The target is the S1 motif domain of Ribonuclease R from Chlamydia pneumoniae.

Target sequence: NKFLQEQPKTTYHAYIITANHEGLSFVVTEFCHEGFIAAAELPKEYSLKKNALPESIPDKMKPGASIKVTIDSVNLLTQKIVWSIA

Starting nanobody, numbered sequentially along its chain: QVQLQESGGGLVQAGGSLRLSCAASGTTISRKNVGWYRQAPGKEREFVAAILVTYPPVYADSVKGRFTISRDNAKNTVYLQMNSLKPEDTAVYYCAVVQRGIYYPLGSLYWGQGTQVTVSS

This is the structural model for those sequences.
Amino acid sequence: NKFLQEQPKTTYHAYIITANHEGLSFVVTEFCHEGFIAAAELPKEYSLKKNALPESIPDKMKPGASIKVTIDSVNLLTQKIVWSIA
Amino acid sequence: QVQLQESGGGLVQAGGSLRLSCAASGTTISRKNVGWYRQAPGKEREFVAAILVTYPPVYADSVKGRFTISRDNAKNTVYLQMNSLKPEDTAVYYCAVVQRGIYYPLGSLYWGQGTQVTVSS
């Protein structure tokens, strides 16, 4: 099983696309792939309230900000990746 | 099969401009994310820019405001307009497209052969 041969805690680099109360969308630069982390799975410092004003969004969460992410799991049937903040 | 061919590299003075092209065959790039990467001697390959299907393009911090990525779907080609070039931009530039597969993140990037950009001071 080729997937199981990868190191499970490989860190990937990403840039944020959008951040809102539903979660964080980003692009993983190593393979130009879009990812998403739902708000419930984010550290509290990445949480945004519904209707948060644009100026209240921390710089580290604005579009274009750099983050590091890891893969928690891969669902091979749906080909969905579960990401978390590294 | 998928083939990518970069062109447009060369020698240019600092402050100058170049436009790189990435012509694709064996795949249609209009529905795919396409990235530009670069590698200087003795350094790891680094991300430069990506053009995405559903979102605006993304740029590495070191090139924001100077480089612009675009695509021409009729020519199945992606471009990287490089302005205000600096000696630190010297590298071999590669374009890449991700082939879908069930082995995330093991999905294969198809790479071009690369085009050399040399920026003299």
């Amino acid at each position: 099983n080729k997937f199981l041969q990868e190191q499970p805690k490989t860190t990937y680099h990403a840039y944020i696309i959008t951040a809102n109360h539903e979660g964080l969308s980003f692009v993983v630069t190593e393979f130009c792939h879009e990812g998403f982390i739902a708000a419930a799975e984010l550290p509290k410092e990445y949480s945004l309230k519904k209707n948060a004003l644009p100026e209240s969004i921390p710089d580290k969460m604005k579009p274009g900000a750099s983050i590091k992410v890891t893969i928690d799991s891969v669902n091979l049937l749906t080909q969905k990746i579960v990401w978390s903040i590294a | 099969q998928v083939q990518l061919q970069e062109s447009g590299g060369g020698l240019v003075q600092a402050g100058g401009s170049l436009r790189l092209s990435c012509a694709a065959s064996g795949t249609t790039i209009s529905r795919k994310n396409v990235g530009w990467y670069r590698q200087a001697p003795g350094k790891e390959r680094e991300f430069v820019a990506a053009i995405l299907v559903t979102y605006p393009p993304v740029y590495a911090d070191s090139v924001k405001g100077r480089f612009t990525i675009s695509r021409d779907n009729a020519k199945n080609t992606v471009y990287l307009q490089m302005n205000s070039l600096k000696p630190e931009d010297t590298a071999v530039y590669y374009c890449a497209v991700v082939q879908r597969g069930i082995y995330y993140p093991l999905g294969s990037l198809y790479w071009g052969q690369g085009t050399q950009v040399t920026v003299s001071s």

Every structure and binding outcome here is computed, not measured.

Round 1. Consider the binder's CDR3 changes G101D and L109G. G101 grazes target Q79, and L109 rests against target F31. Do they raise, lower or preserve predicted binding?

Result: They lower it and are dropped. Neither new residue holds a contact, and the pose shifts. Stripping a hydrophobic partner from F31 may hurt, but neither change is tested alone.

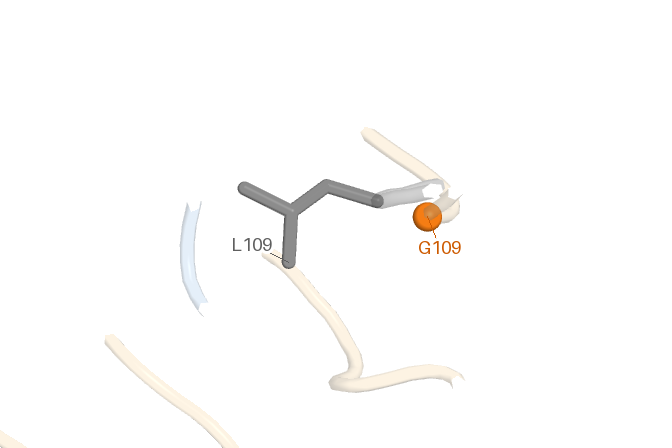
L109G, with the old binder overlaid on the new pose and no target residue near enough to draw; close-ups show old side chains gray, new ones orange and target residues blue. Here and below, any dashes link polar atoms that lie close in one sampled model; a bond that most other predictions lack is treated as absent in the text.

Round 2. In CDR3, L106 lies against target F3. Is L106F likely to strengthen binding?

Result: No, it is predicted to be neutral, so L106 stays. The phenylalanine finds no lasting partner, suggesting that the F3 contact matters little.

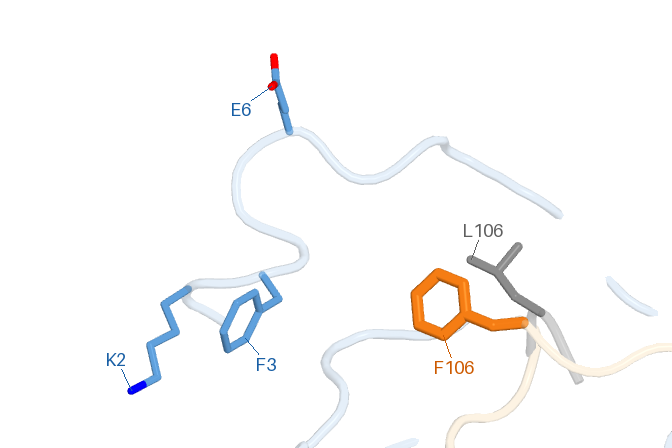
L106F with target K2, F3 and E6.

Round 3. In CDR2, Y55 touches target I17 and E34, and V58 touches target Y15 and V27. Do Y55I and V58L together reduce predicted affinity?

Result: Yes, and both are discarded. I55 keeps I17 but loses E34, while L58 keeps the valine's partners. Extra bulk at 58 might crowd the target's strands, though either change could be responsible.

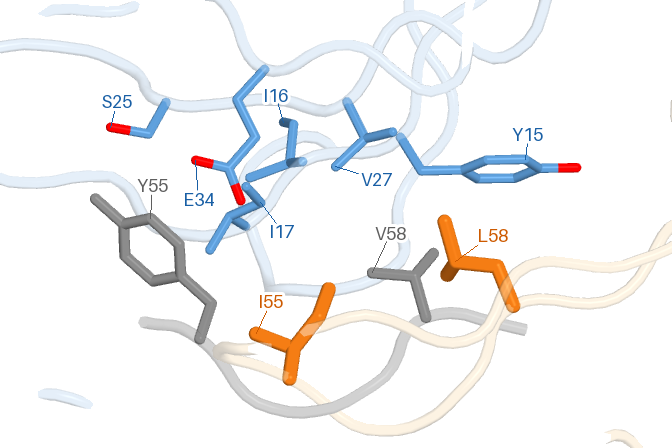
V58L and Y55I with target Y15, I17, V27 and E34.

Round 4. Consider G35I in CDR1, where the glycine just brushes target C32. Does it raise, lower or preserve predicted binding?

Result: It lowers it sharply, so glycine stays. The complex can no longer be modelled with confidence. There is probably no room here for a branched side chain.

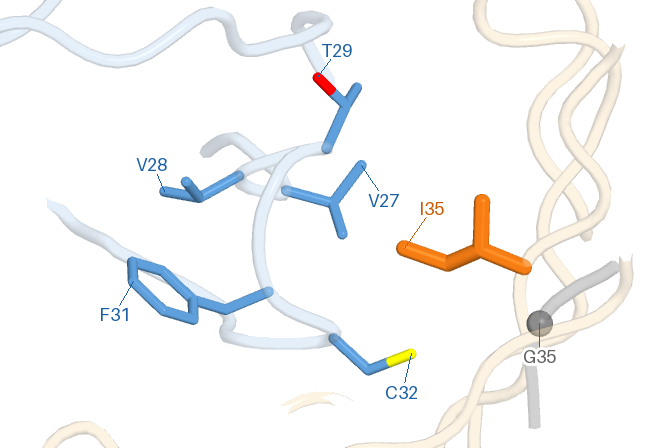
G35I with target V27, T29, F31 and C32.

Round 5. Binder G35 skims target C32, and Y55 meets target I17 and E34. Is G35D with Y55V likely to strengthen binding?

Result: No, predicted binding is far weaker, and both are dropped. Again no reliable pose emerges. With round 4, this suggests that position 35 must stay tiny, although Y55V may contribute.

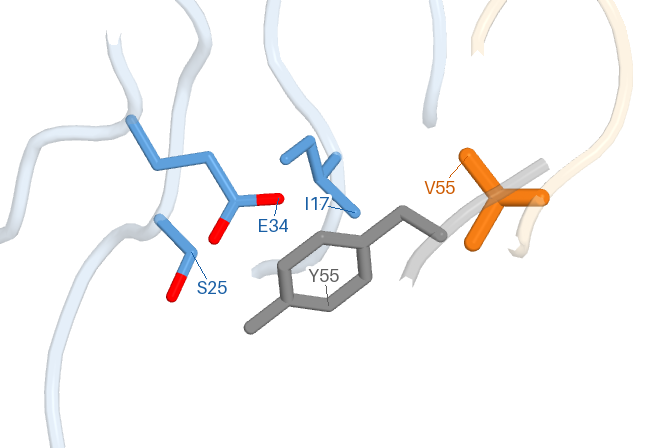
Y55V with target I17, S25 and E34.

Round 6. In CDR2, T54 lightly touches target E34, while V98 in CDR3 sits against target F31. Do T54Y and V98L reduce predicted affinity?

Result: No, they leave it about as is, and neither is kept. Y54 makes no stable contact, L98 trades F31 for target H33, and binder N33 gains a hydrogen bond to E34. Gains and losses may cancel.

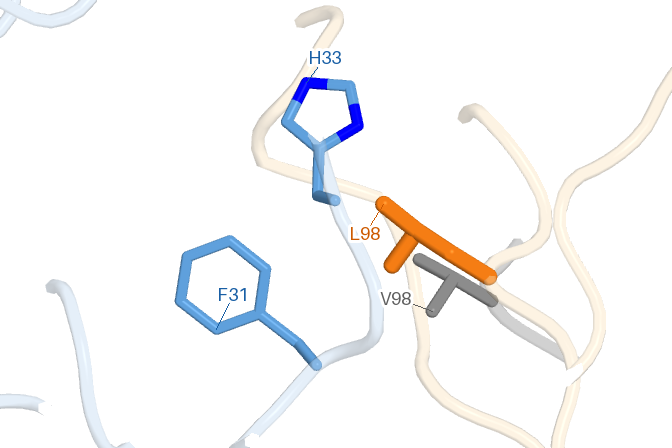
V98L with target F31 and H33.

Round 7. Consider Y55R, replacing the binder's ring beside target I17 and E34. Does it raise, lower or preserve predicted binding?

Result: It preserves it, and Y55 stays. Arginine's hydrocarbon stem still covers I17, while its polar tip hydrogen-bonds to target T18 and S25, perhaps offsetting the lost E34 contact.

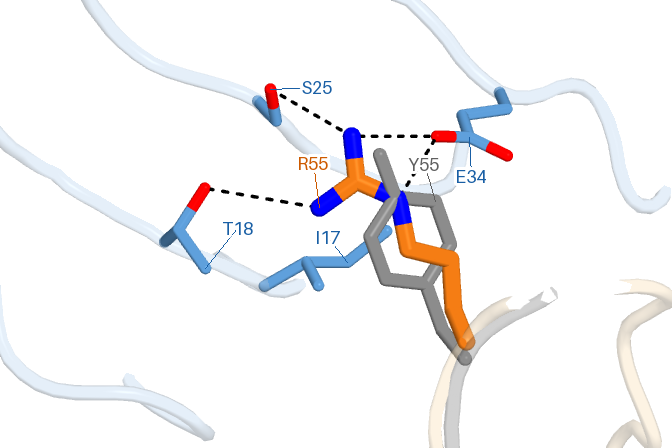
Y55R with target I17, T18, S25 and E34.

Round 8. Binder Y55 leans on target I17 and E34, and G101 grazes target Q79. Is Y55K with G101S likely to strengthen binding?

Result: No, the pair is probably neutral and is set aside. K55 retains I17, and S101 remains marginal. Binder L52 and R100 pick up target I17 and H33, respectively. A long, flexible side chain seems an adequate substitute at 55.

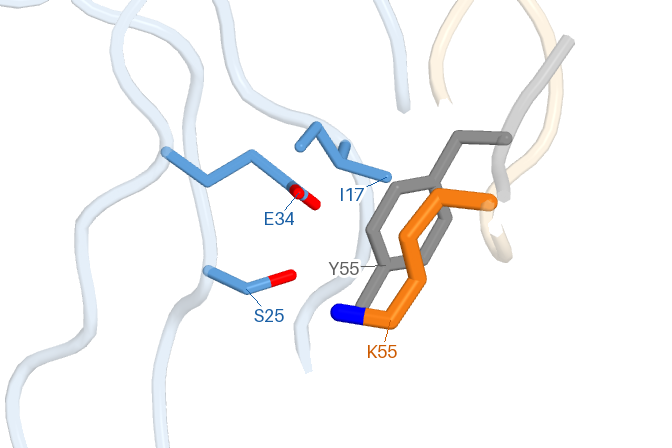
Y55K with target I17, S25 and E34.

Round 9. In CDR3, P105 brushes target F3, F31 and I71, and L106 touches F3. Do P105Y and L106Q reduce predicted affinity?

Result: No, it holds steady, and the starting design remains the running best. Y105 reaches the target's hydrophobic L4, V74 and I81, while Q106 only skims F3. The glutamine, or losing proline's rigidity, may offset that new packing.

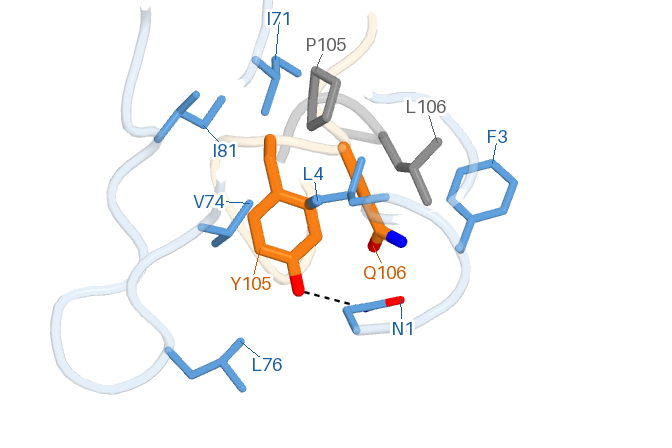
P105Y and L106Q with target F3, L4, V74 and I81.

Round 10. Consider G107Y, at a CDR3 glycine with no consistent target contact. Does it raise, lower or preserve predicted binding?

Result: It raises it, giving a new running best. The tyrosine nestles against target F31, H33 and I81 and hydrogen-bonds to H33, while binder N33 gains a hydrogen bond to target E34. A large ring with a polar tip appears well suited to this partly hydrophobic, partly polar site.

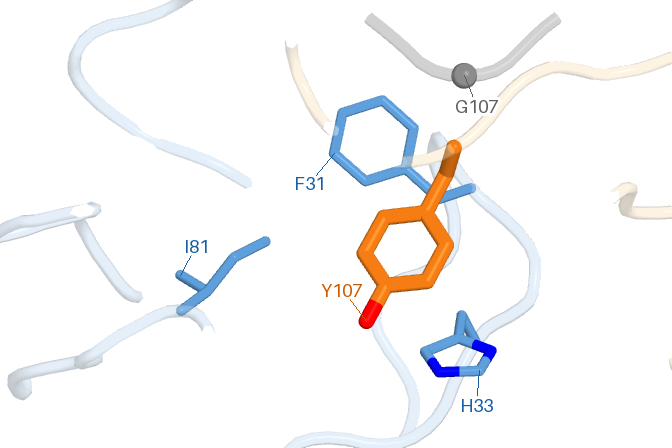
G107Y with target F31, H33 and I81.

Round 11. With Y107 in place, binder L106 has no steady partner. Is L106F likely to strengthen binding here?

Result: Yes, likely, and it joins the running best. F106 settles against target V74, L76, Q79 and I81, a mostly hydrophobic patch. The same change was neutral in round 2, so Y107 presumably positions the loop to bring this ring within reach.

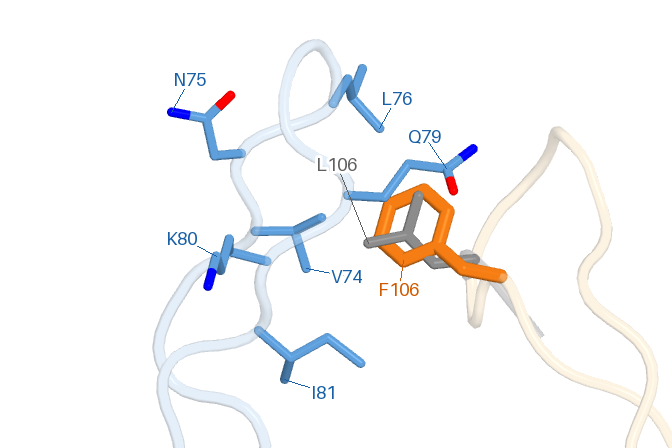
L106F with target V74, L76, Q79 and I81.

Round 12. Binder V58 contacts target Y15 and V27, and the backbone of G101 now hydrogen-bonds to target Q79. Do V58G and G101S reduce predicted affinity?

Result: No, they raise it, and both are carried forward. G58 only grazes target I17 and V27, S101 loses its hold on Q79, and binder L52 gains contact with V27. Removing bulk may let CDR2 settle closer, consistent with round 3, but neither change can be credited alone.

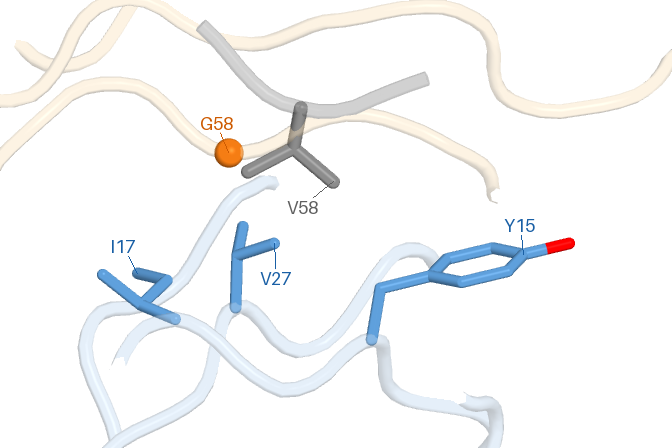
V58G with target Y15, I17 and V27.

Round 13. Consider L52M in CDR2, where the leucine lies against target V27 and E34. Does it raise, lower or preserve predicted binding?

Result: It lowers it, so leucine stays. Methionine keeps V27 but exchanges E34 for target C32. Its flexible, unbranched chain may fill this space less snugly.

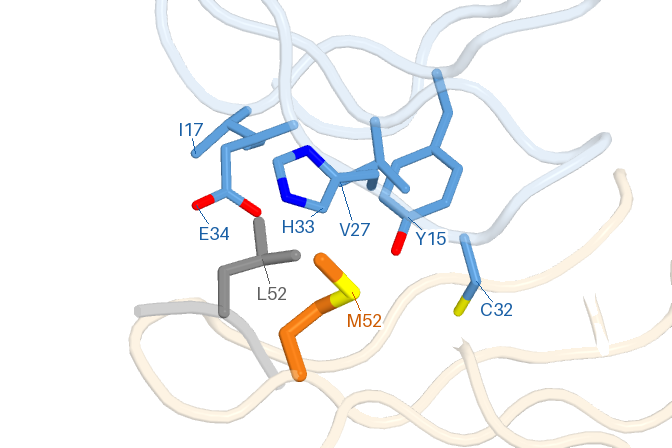
L52M with target V27, C32 and E34.

Round 14. In CDR3, Y104 now covers target I71 and V74. Is Y104N likely to strengthen binding?

Result: No, it probably weakens it and is dropped. The small, polar asparagine merely brushes target F3. Binder P105 and Y107 also lose target F31, and F106 loses L76, so the ring seems to brace the whole loop.

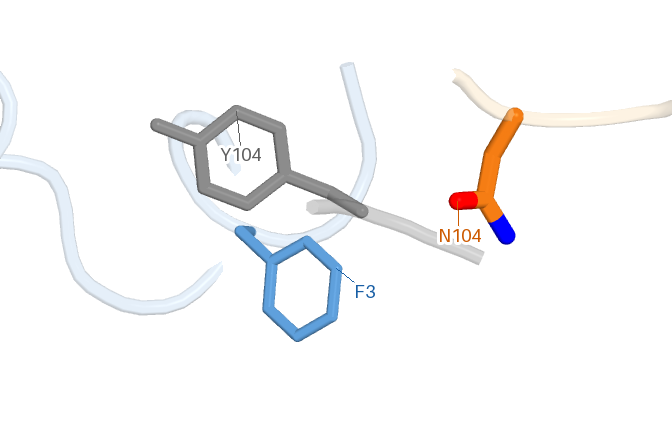
Y104N with target F3, the old binder overlaid on the new pose.

Round 15. Binder L52 sits against target V27 and E34. Does L52I reduce predicted affinity?

Result: No, it leaves it as is, and L52 is retained. Isoleucine keeps both partners, and the backbone of binder G58 gains a hydrogen bond to target Y15. Alongside round 13, this suggests a preference for a branched hydrophobic side chain.

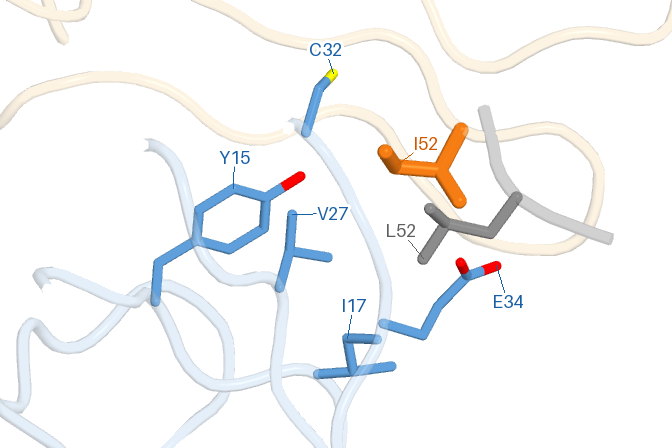
L52I with target Y15, V27 and E34.

Round 16. Consider Y55K. The binder's tyrosine now touches target I17, S25, E34 and G35 and hydrogen-bonds to that glycine's backbone. Does the change raise, lower or preserve predicted binding?

Result: It preserves it, and Y55 stays. Lysine keeps only I17. The contacts do not explain why losing the rest costs so little.

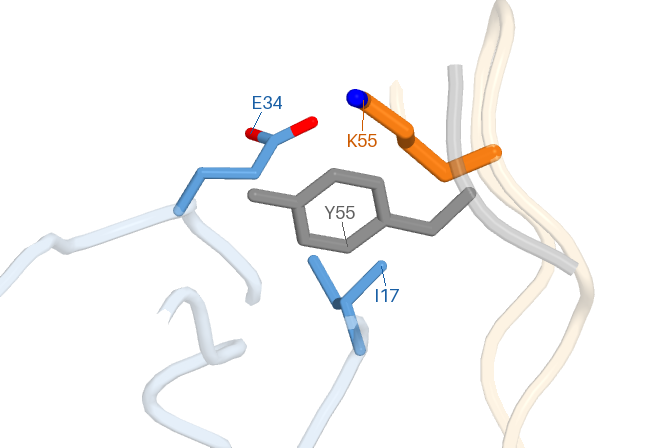
Y55K with target I17 and E34.

The overall best comes from round 12 and carries V58G, G101S, F106 in place of leucine (L106F) and G107Y. It has a confidently modelled interface and is predicted to bind far better than the start.

Final sequence: QVQLQESGGGLVQAGGSLRLSCAASGTTISRKNVGWYRQAPGKEREFVAAILVTYPPGYADSVKGRFTISRDNAKNTVYLQMNSLKPEDTAVYYCAVVQRSIYYPFYSLYWGQGTQVTVSS

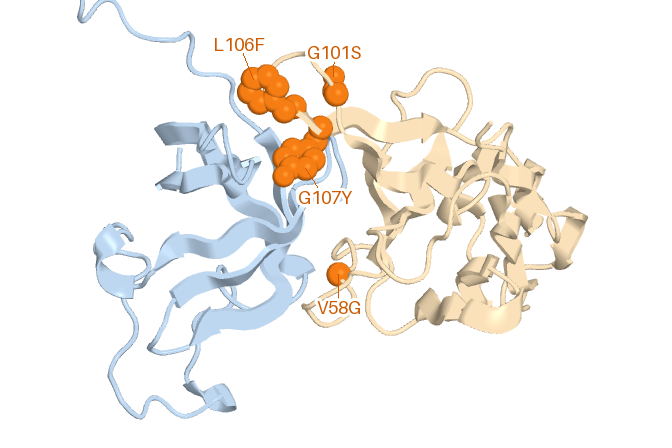
The final complex, with the target pale blue, the binder pale orange and side chains that differ from the start as orange spheres.

Against this target, the predictions favor an aromatic CDR3 spread across the hydrophobic surface formed by target F31, I71, V74, L76 and I81. Binder Y104 appears to brace the loop, Y107 combines packing with hydrogen bonding, and F106 helps once Y107 is present. P105 and L109 add nonpolar cover for F31.

On the target's strands, the predictions favor leucine or isoleucine at binder 52, against V27. Position 55 accepts tyrosine, arginine or lysine, all long enough to lie across target I17. Glycine at 58 is favored, though tested only alongside G101S. In the final model, binder F47 covers target Y15, V27 and T29, while N33, Y37 and T54 hydrogen-bond to target C32, T29 and E34, respectively.

The predictions argue against enlarging binder G35, placing methionine at 52 or replacing the ring at 104 with a small polar group. They also disfavor the pairs G101D with L109G and Y55I with V58L.